The starting design is a 68-residue minibinder whose two helices and connecting loop sit against strands and loops of the target, a PemK/MazF family toxin from a Paenibacillus type II toxin-antitoxin system. All structures and binding effects here are computed and would need confirming by experiment.

Target: MSITMLESENKTVKKDEVWLADLGESKGSRQGGLRPVLITTNNLGCKYSSVIQVAPITSSSTKKKLPTHVYVSASDVSFEKDSVIMFEQLFPLIKEVDLKFKLFDLPEKYYNDVDRAIQISSKRESRNFRN

Starting design: PPEEDLSPEERRLRRAKRKLAETREQLRILEEPKREGLKKGNISKKQYDKNEKAFKAKIKELEEEIKQ

The two are predicted to dock like this:
């Protein structure tokens, strides 16, 4: 009985939510510290796993576009500046320890870009470019 | 004491106190000066104010629940 009640009080996290998270110590160009992250793990994984995958978000200041970047306009979301979600830096976090609180939901207009960036970051290269 | 030794009312109170402590920690994290990059870098003042209001409201709600 008591265990079921405790489980119902765990953080509820869903794919495509933006959360404040502690990424720990930064190393080189790998993002660290308290930062917004996009939840990239699907909802089944978010529900049943203590470890989830996230993509860090930072303000958009780079001169180069990468196919693994998704650029988010500050006019669409509650960021102070235009931002970039970096799928080349997918990072595992412990849901109950590293996630602090939810900021907002990523607007649905970005969902296809997110799916494409995740696929590009990890999918084996195609010899024929058939897609 | 172990959860199974608590009455339903004691379990509800323990849960409310745990949520209050968690919400107070979230507010501390939001307000912590060392996290200035969060305030200045990525989230807007509007988002900061929204989270702040939500946490303060939840704290008041939980404090009232605990007093009952």
């Amino acid at each position: 009985m008591s265990i079921t009640m405790l489980e119902s009080e765990n953080k509820t996290v869903k794919k495509d939510e933006v959360w404040l998270a502690d990424l720990g110590e930064s190393k080189g160009s790998r993002q660290g510290g308290l930062r917004p992250v996009l939840i990239t793990t699907n909802n089944l994984g978010c529900k049943y796993s203590s470890v989830i995958q996230v993509a860090p978000i930072t303000s958009s200041s780079t001169k180069k576009k990468l196919p693994t970047h998704v650029y988010v306009s500050a006019s669409d979301v509650s960021f102070e500046k235009d931002s970039v979600i970096m799928f080349e830096q997918l990072f595992p976090l412990i849901k109950e320890v590293d996630l602090k609180f939810k900021l907002f939901d990523l607007p649905e207009k970005y969902y296809n870009d997110v799916d494409r960036a995740i696929q590009i970051s990890s999918k084996r290269e195609s010899r024929n470019f058939r897609n | 004491p172990p959860e199974e030794d608590l009455s339903p009312e004691e379990r509800r109170l323990r849960r409310a106190k745990r949520k209050l402590a968690e919400t107070r920690e979230q507010l501390r994290i939001l307000e912590e000066p060392k996290r200035e990059g969060l305030k200045k870098g990525n989230i807007s003042k509007k988002q900061y104010d929204k989270n702040e209001k939500a946490f303060k409201a939840k704290i008041k709600e939980l404090e009232e629940e605990i007093k009952q």

Binder Gln26, Ile29 and Leu30 in helix 1, with Asn51 and Phe55 in helix 2, gather around target Phe101. The binder's loop runs alongside target Ser78 to Glu80, making backbone hydrogen bonds. Each variant is compared with the template, the best design so far.

## Variant 1: positions 42 and 51

The mutations are p.Asn42Leu and p.Asn51Tyr. Binder Asn42 touches target Pro36 and Phe79 and pairs backbones with Glu80; Asn51 touches target Phe101 and hydrogen-bonds to the Lys102 backbone.

The predicted effect is strongly negative, with no reliable placement of the binder. Losing a polar amide or adding a bulky ring could each be responsible.

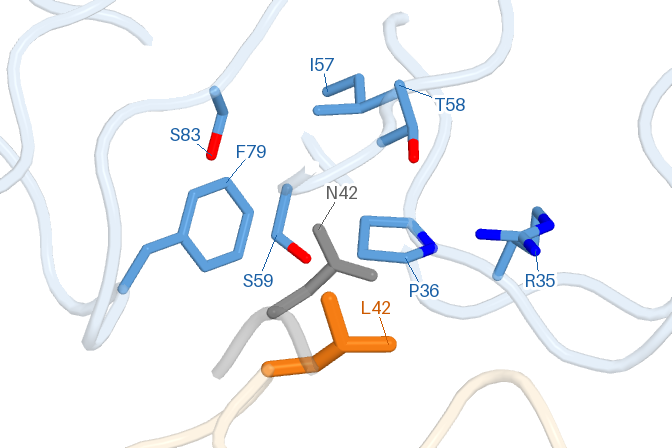
Binder p.Asn42Leu near target Pro36, Phe79 and Ser83, with the old side chain gray, the new one orange and target residues blue. Each close-up shows one of several predicted models, with close polar atoms joined by dashes; the text goes by what most predictions agree on, which may be fewer bonds.

## Variant 2: positions 4 and 18

Here p.Glu4Ala replaces a residue with no lasting target contact, and p.Arg18His one that forms a salt bridge with target Glu9.

Predicted binding is essentially unchanged, so the template stays. Neither new residue holds a contact, but the binder shifts and its Glu22 pairs with target Lys11. The original bridge seems dispensable, perhaps because the new one compensates.

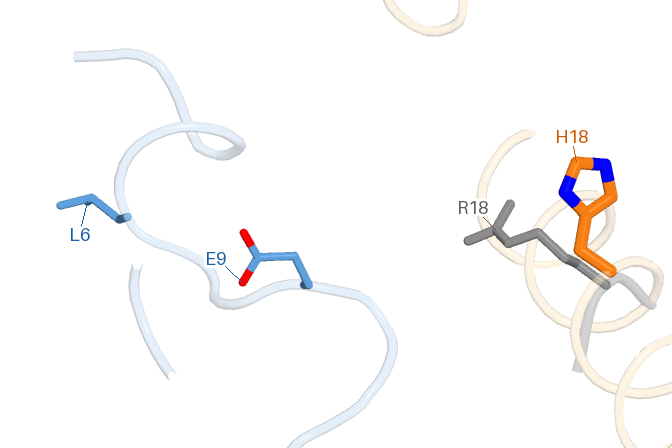
Binder p.Arg18His with target Leu6 and Glu9.

## Variant 3: positions 26 and 55

This variant combines p.Gln26Trp and p.Phe55His. Both original residues lie against target Phe101, and Gln26 also hydrogen-bonds to the target's Lys100 backbone.

The pair is predicted to destabilize the complex severely, leaving its arrangement uncertain. Tryptophan may crowd the site, while histidine offers Phe101 a smaller, more polar partner.

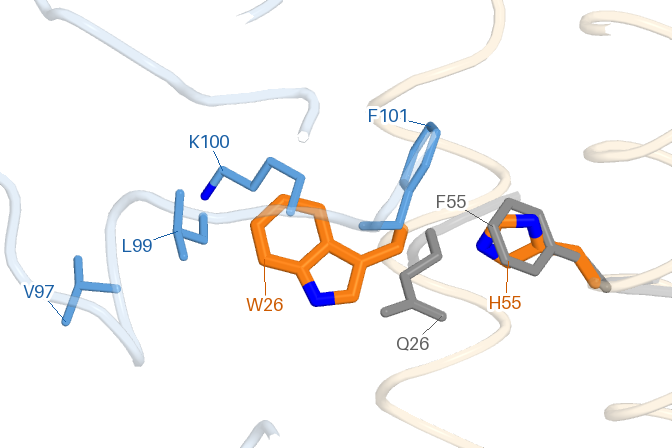
Binder p.Gln26Trp and p.Phe55His, overlaid on the template pose by target Lys100 and Phe101.

## Variant 4: positions 3 and 30

Next come p.Glu3Asp, at a position without steady target contact, and p.Leu30Glu, where leucine rests on target Phe101.

This is a much poorer predicted binder, with no dependable pose. The likelier culprit is Glu30, since burying a carboxylate against a phenyl ring is costly.

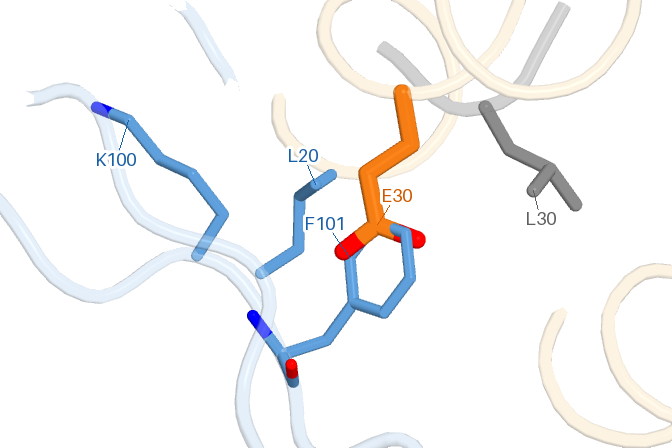
Binder p.Leu30Glu, overlaid on the template pose near target Leu20, Lys100 and Phe101.

## Variant 5: positions 11 and 43

The mutations are p.Arg11Gln and p.Ile43Leu. Binder Arg11 makes no consistent contact, while Ile43 meets target Leu103.

The predicted effect is neutral, and the template is retained. Gln11 stays clear of the target and Leu43 still meets Leu103, suggesting that either aliphatic shape serves here.

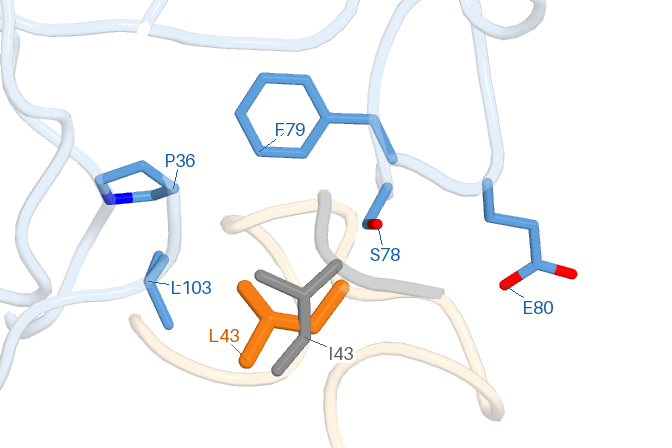
Binder p.Ile43Leu with target Phe79 and Leu103.

## Variant 6: positions 26 and 30

Together, p.Gln26Leu and p.Leu30Phe change two neighbors of target Phe101, including the glutamine that bonds to the target's Lys100 backbone.

Predicted binding falls sharply, and no trustworthy pose emerges. Leucine cannot make that hydrogen bond, and phenylalanine may be too large at 30. Extra hydrophobicity alone is apparently not enough.

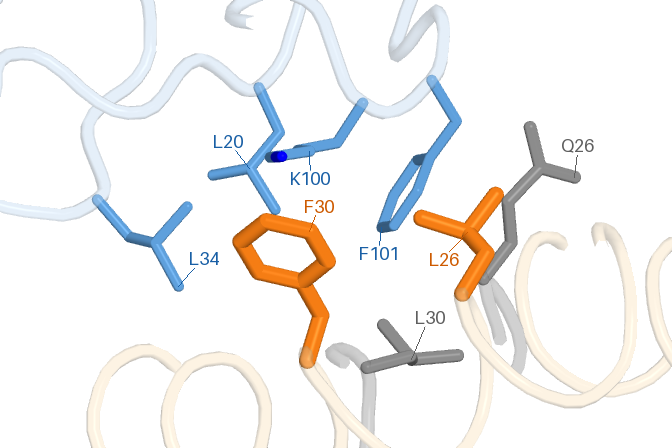
Binder p.Gln26Leu and p.Leu30Phe, overlaid on the template pose by target Lys100 and Phe101.

## Variant 7: positions 15 and 55

With p.Arg15Tyr and p.Phe55Leu, the outgoing residues are an arginine grazing target Glu9 and a ring contacting target Phe101.

The complex is predicted to be greatly destabilized and has no well-defined geometry. Arg15 contributes so little contact that suspicion falls on the lost ring.

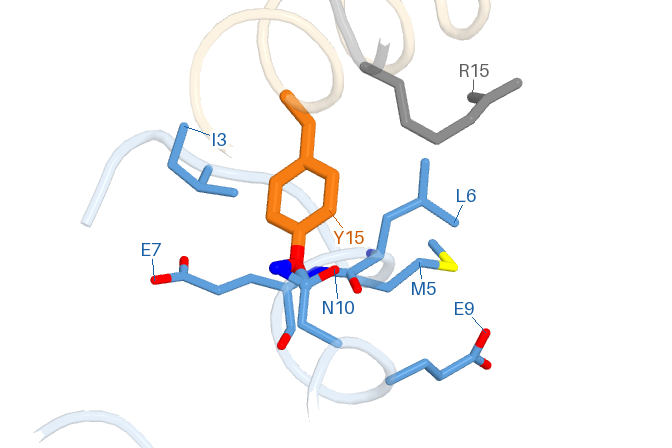
Binder p.Arg15Tyr near target Met5, Glu9 and Asn10.

## Variant 8: positions 15 and 55

The same residues, beside target Glu9 and Phe101 respectively, now undergo p.Arg15Thr and p.Phe55Val.

Again the predicted effect is heavily negative, without a credible pose. Valine probably falls short of Phe101, although both this variant and the previous one also remove Arg15.

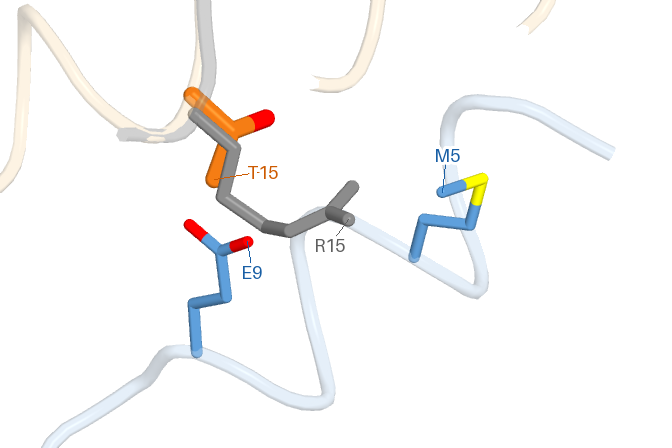
Binder p.Arg15Thr, overlaid on the template pose near target Met5 and Glu9.

## Variant 9: positions 19 and 47

Here the mutations are p.Lys19Gly and p.Gln47Arg. Binder Lys19 brushes target Glu9, while Gln47 lies against target Ser78 and Leu103, hydrogen-bonding to the serine and to the leucine's backbone.

The variant is a far poorer predicted binder and cannot be placed reliably. Arginine may not reproduce the amide's bonding geometry, and glycine may loosen helix 1.

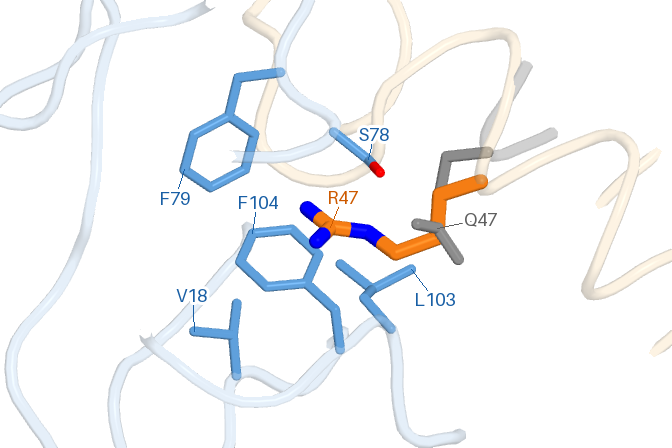
Binder p.Gln47Arg, overlaid on the template pose by target Ser78, Phe79 and Leu103.

## Variant 10: positions 26 and 55

The pair p.Gln26Tyr and p.Phe55Met revisits two contacts with target Phe101, along with Gln26's bond to the target's Lys100 backbone.

A large destabilization is predicted, and the binding mode is unresolved. Every replacement of Gln26 has fared badly, consistent with a need for its amide, though each came with another mutation near Phe101.

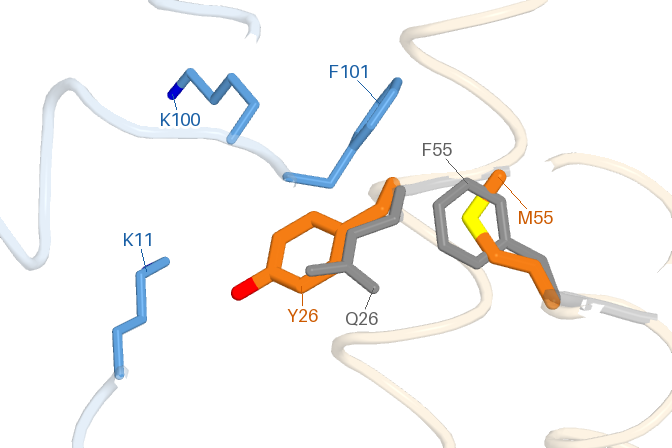
Binder p.Gln26Tyr and p.Phe55Met, overlaid on the template pose by target Lys11, Lys100 and Phe101.

## Variant 11: positions 22 and 41

The mutations p.Glu22Leu and p.Gly41Tyr replace residues that only skim target Lys11 and Lys81, respectively.

The predicted effect is positive, and both enter the template. Leu22 has no steady contact, but Tyr41 covers target Leu20 and Leu34, plausibly burying hydrophobic surface that glycine cannot reach. As the binder shifts, its Arg35 leaves Leu34 and its Asn42 gains hydrogen bonds to target Ser83 and the Glu80 and Lys81 backbones.

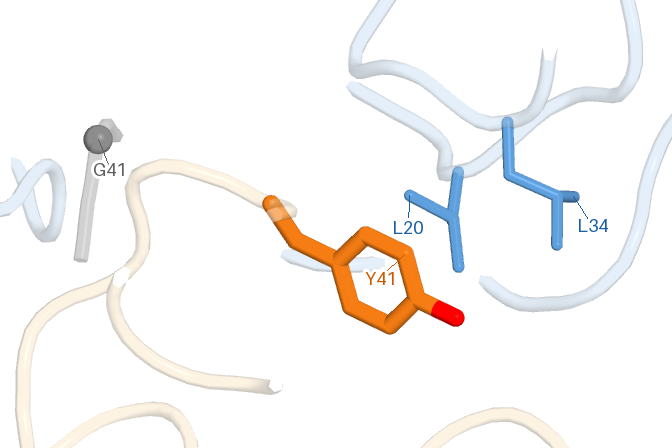
Binder p.Gly41Tyr with target Leu20 and Leu34, the old binder overlaid on the new pose.

## Variant 12: positions 30 and 42

Next are p.Leu30Tyr and p.Asn42Trp. Binder Leu30 contacts target Phe101, while Asn42 touches target Phe79 and bonds to Glu80, Lys81 and Ser83.

The result is a much poorer predicted binder. Tyr30 still meets Phe101, and Trp42 keeps the backbone pairing with Glu80 while reaching target Pro36, Ile57, Thr58 and Ser59. However, the asparagine's other hydrogen bonds disappear, and binder Ser44 loses its side-chain hold on target Ser78 as the pose shifts. The added bulk apparently cannot repay those losses.

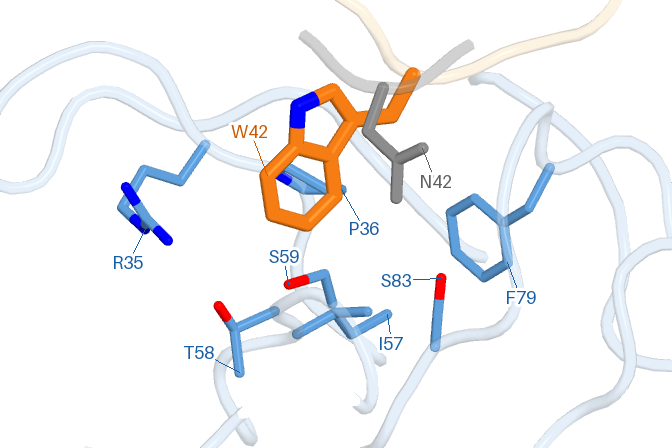
Binder p.Asn42Trp among target Pro36, Ile57, Thr58, Ser59 and Ser83.

## Variant 13: positions 33 and 51

This variant carries p.Pro33Val and p.Asn51Leu. Binder Pro33 has no regular target contact, and Asn51 hydrogen-bonds to the target's Lys102 backbone.

The pair is predicted to stabilize the complex and is carried forward. Leu51 settles against target Phe101, and Val33 lightly touches target Leu20 and Leu34. The pose adjusts, bringing binder Leu22 against target Asn10 and Lys11, while binder Ser44 and Gln47 give up some contact. Better nonpolar packing may explain the gain, as may removing a helix proline.

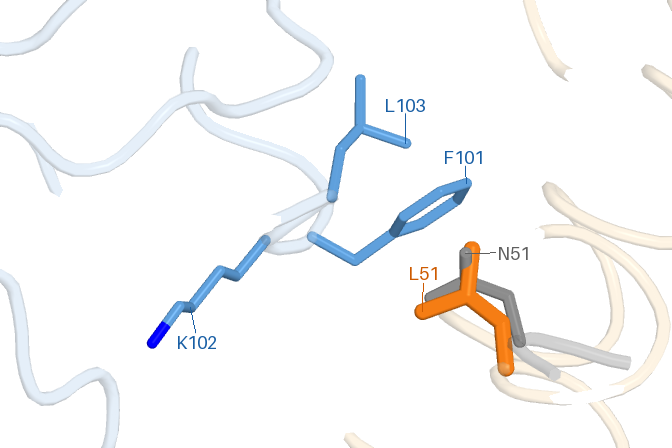
Binder p.Asn51Leu with target Phe101, Lys102 and Leu103.

## Variant 14: positions 19 and 49

The mutations are p.Lys19Gln, at a residue just reaching target Asn10, and p.Asp49Leu, at one with no persistent target contact.

This is a better predicted binder and becomes the template. Gln19 hydrogen-bonds to the Asn10 backbone, a plausible source of the gain. Leu49 stays off the target, so contacts cannot explain any contribution from it.

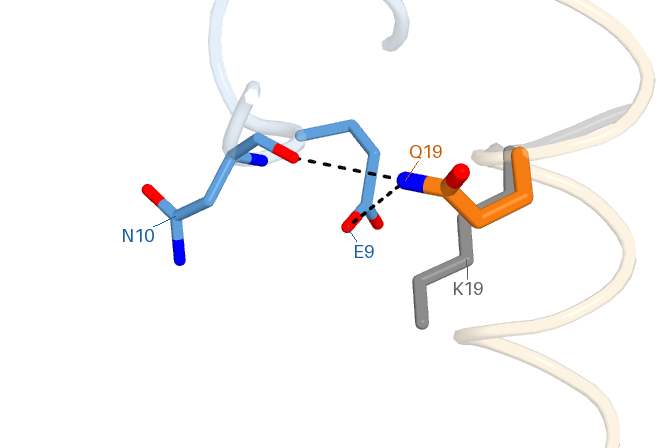
Binder p.Lys19Gln with target Glu9 and Asn10.

## Variant 15: positions 22 and 55

Here p.Leu22Tyr and p.Phe55Met replace the binder's contacts with target Lys11 and Phe101, respectively.

The predicted effect is negative, so neither is kept. Tyr22 touches target Asn10 and Lys11, and Met55 still reaches Phe101, so the contacts offer no clear explanation. A flexible methionine may fit less snugly than a ring, consistent with the other replacements of Phe55.

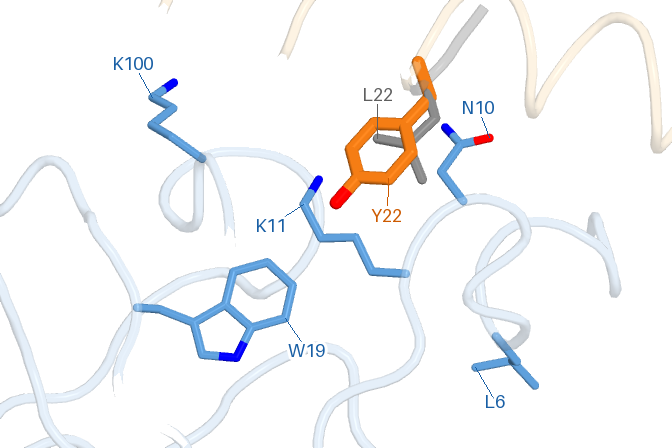
Binder p.Leu22Tyr near target Asn10, Lys11 and Trp19.

## Variant 16: positions 18 and 51

The mutations are p.Arg18Lys and p.Leu51Lys. Binder Arg18 grazes target Met5 and Glu9, while Leu51 sits against target Phe101.

The complex is predicted to be destabilized, and the template stands. Lys18 only brushes target Ser8 and Asn10. Lys51 restores the hydrogen bond to the target's Lys102 backbone, and binder Gln47 regains packing with target Leu103, but position 51 loses Phe101. That nonpolar contact seems worth more than the bond.

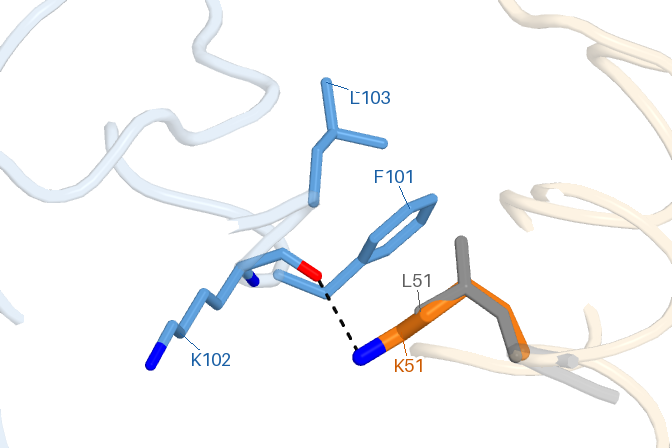
Binder p.Leu51Lys with target Phe101, Lys102 and Leu103.

## The resulting design

The best design is variant 14, carrying p.Lys19Gln, p.Glu22Leu, p.Pro33Val, p.Gly41Tyr, p.Asp49Leu and p.Asn51Leu. It is a far better predicted binder than the start, with a confidently modelled interface.

Final design: PPEEDLSPEERRLRRAKRQLALTREQLRILEEVKREGLKKYNISKKQYLKLEKAFKAKIKELEEEIKQ

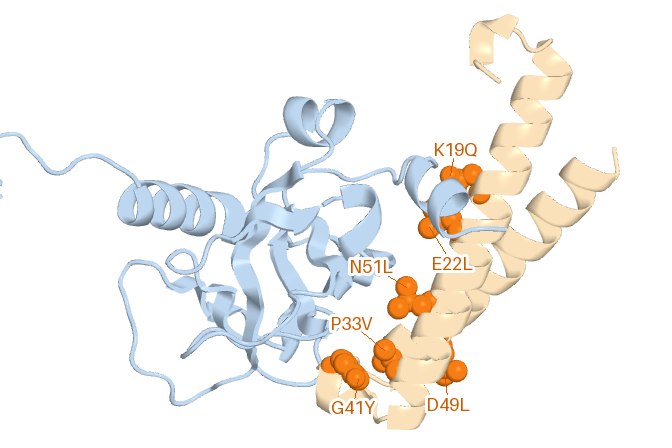
The final complex, with the target pale blue, the binder pale orange and side chains that differ from the start as orange spheres.

## What the predictions favor

Because mutations came in pairs, preferences at single positions remain inferences. The predictions favor enclosing target Phe101 with aliphatic side chains at binder positions 29, 30 and 51 and phenylalanine at 55. Tyrosine at 41 suits target Leu34, isoleucine or leucine at 43 suits target Leu103, and leucine at 22 lies against target Lys11.

Around this packing, the favored polar residues are neutral and hydrogen-bond largely to the target's backbone: Gln19 to Asn10, Gln26 to Lys100, Asn42 to Glu80 through Ser83, Ser44 to Ser78, and Gln47 to Ser78 and Leu103. The salt bridge from binder Arg18 appears optional.

The predictions argue against charges at 30 or 51, aromatic rings at 26 or 30, smaller side chains at 55, and replacing the amides at 26, 42 or 47.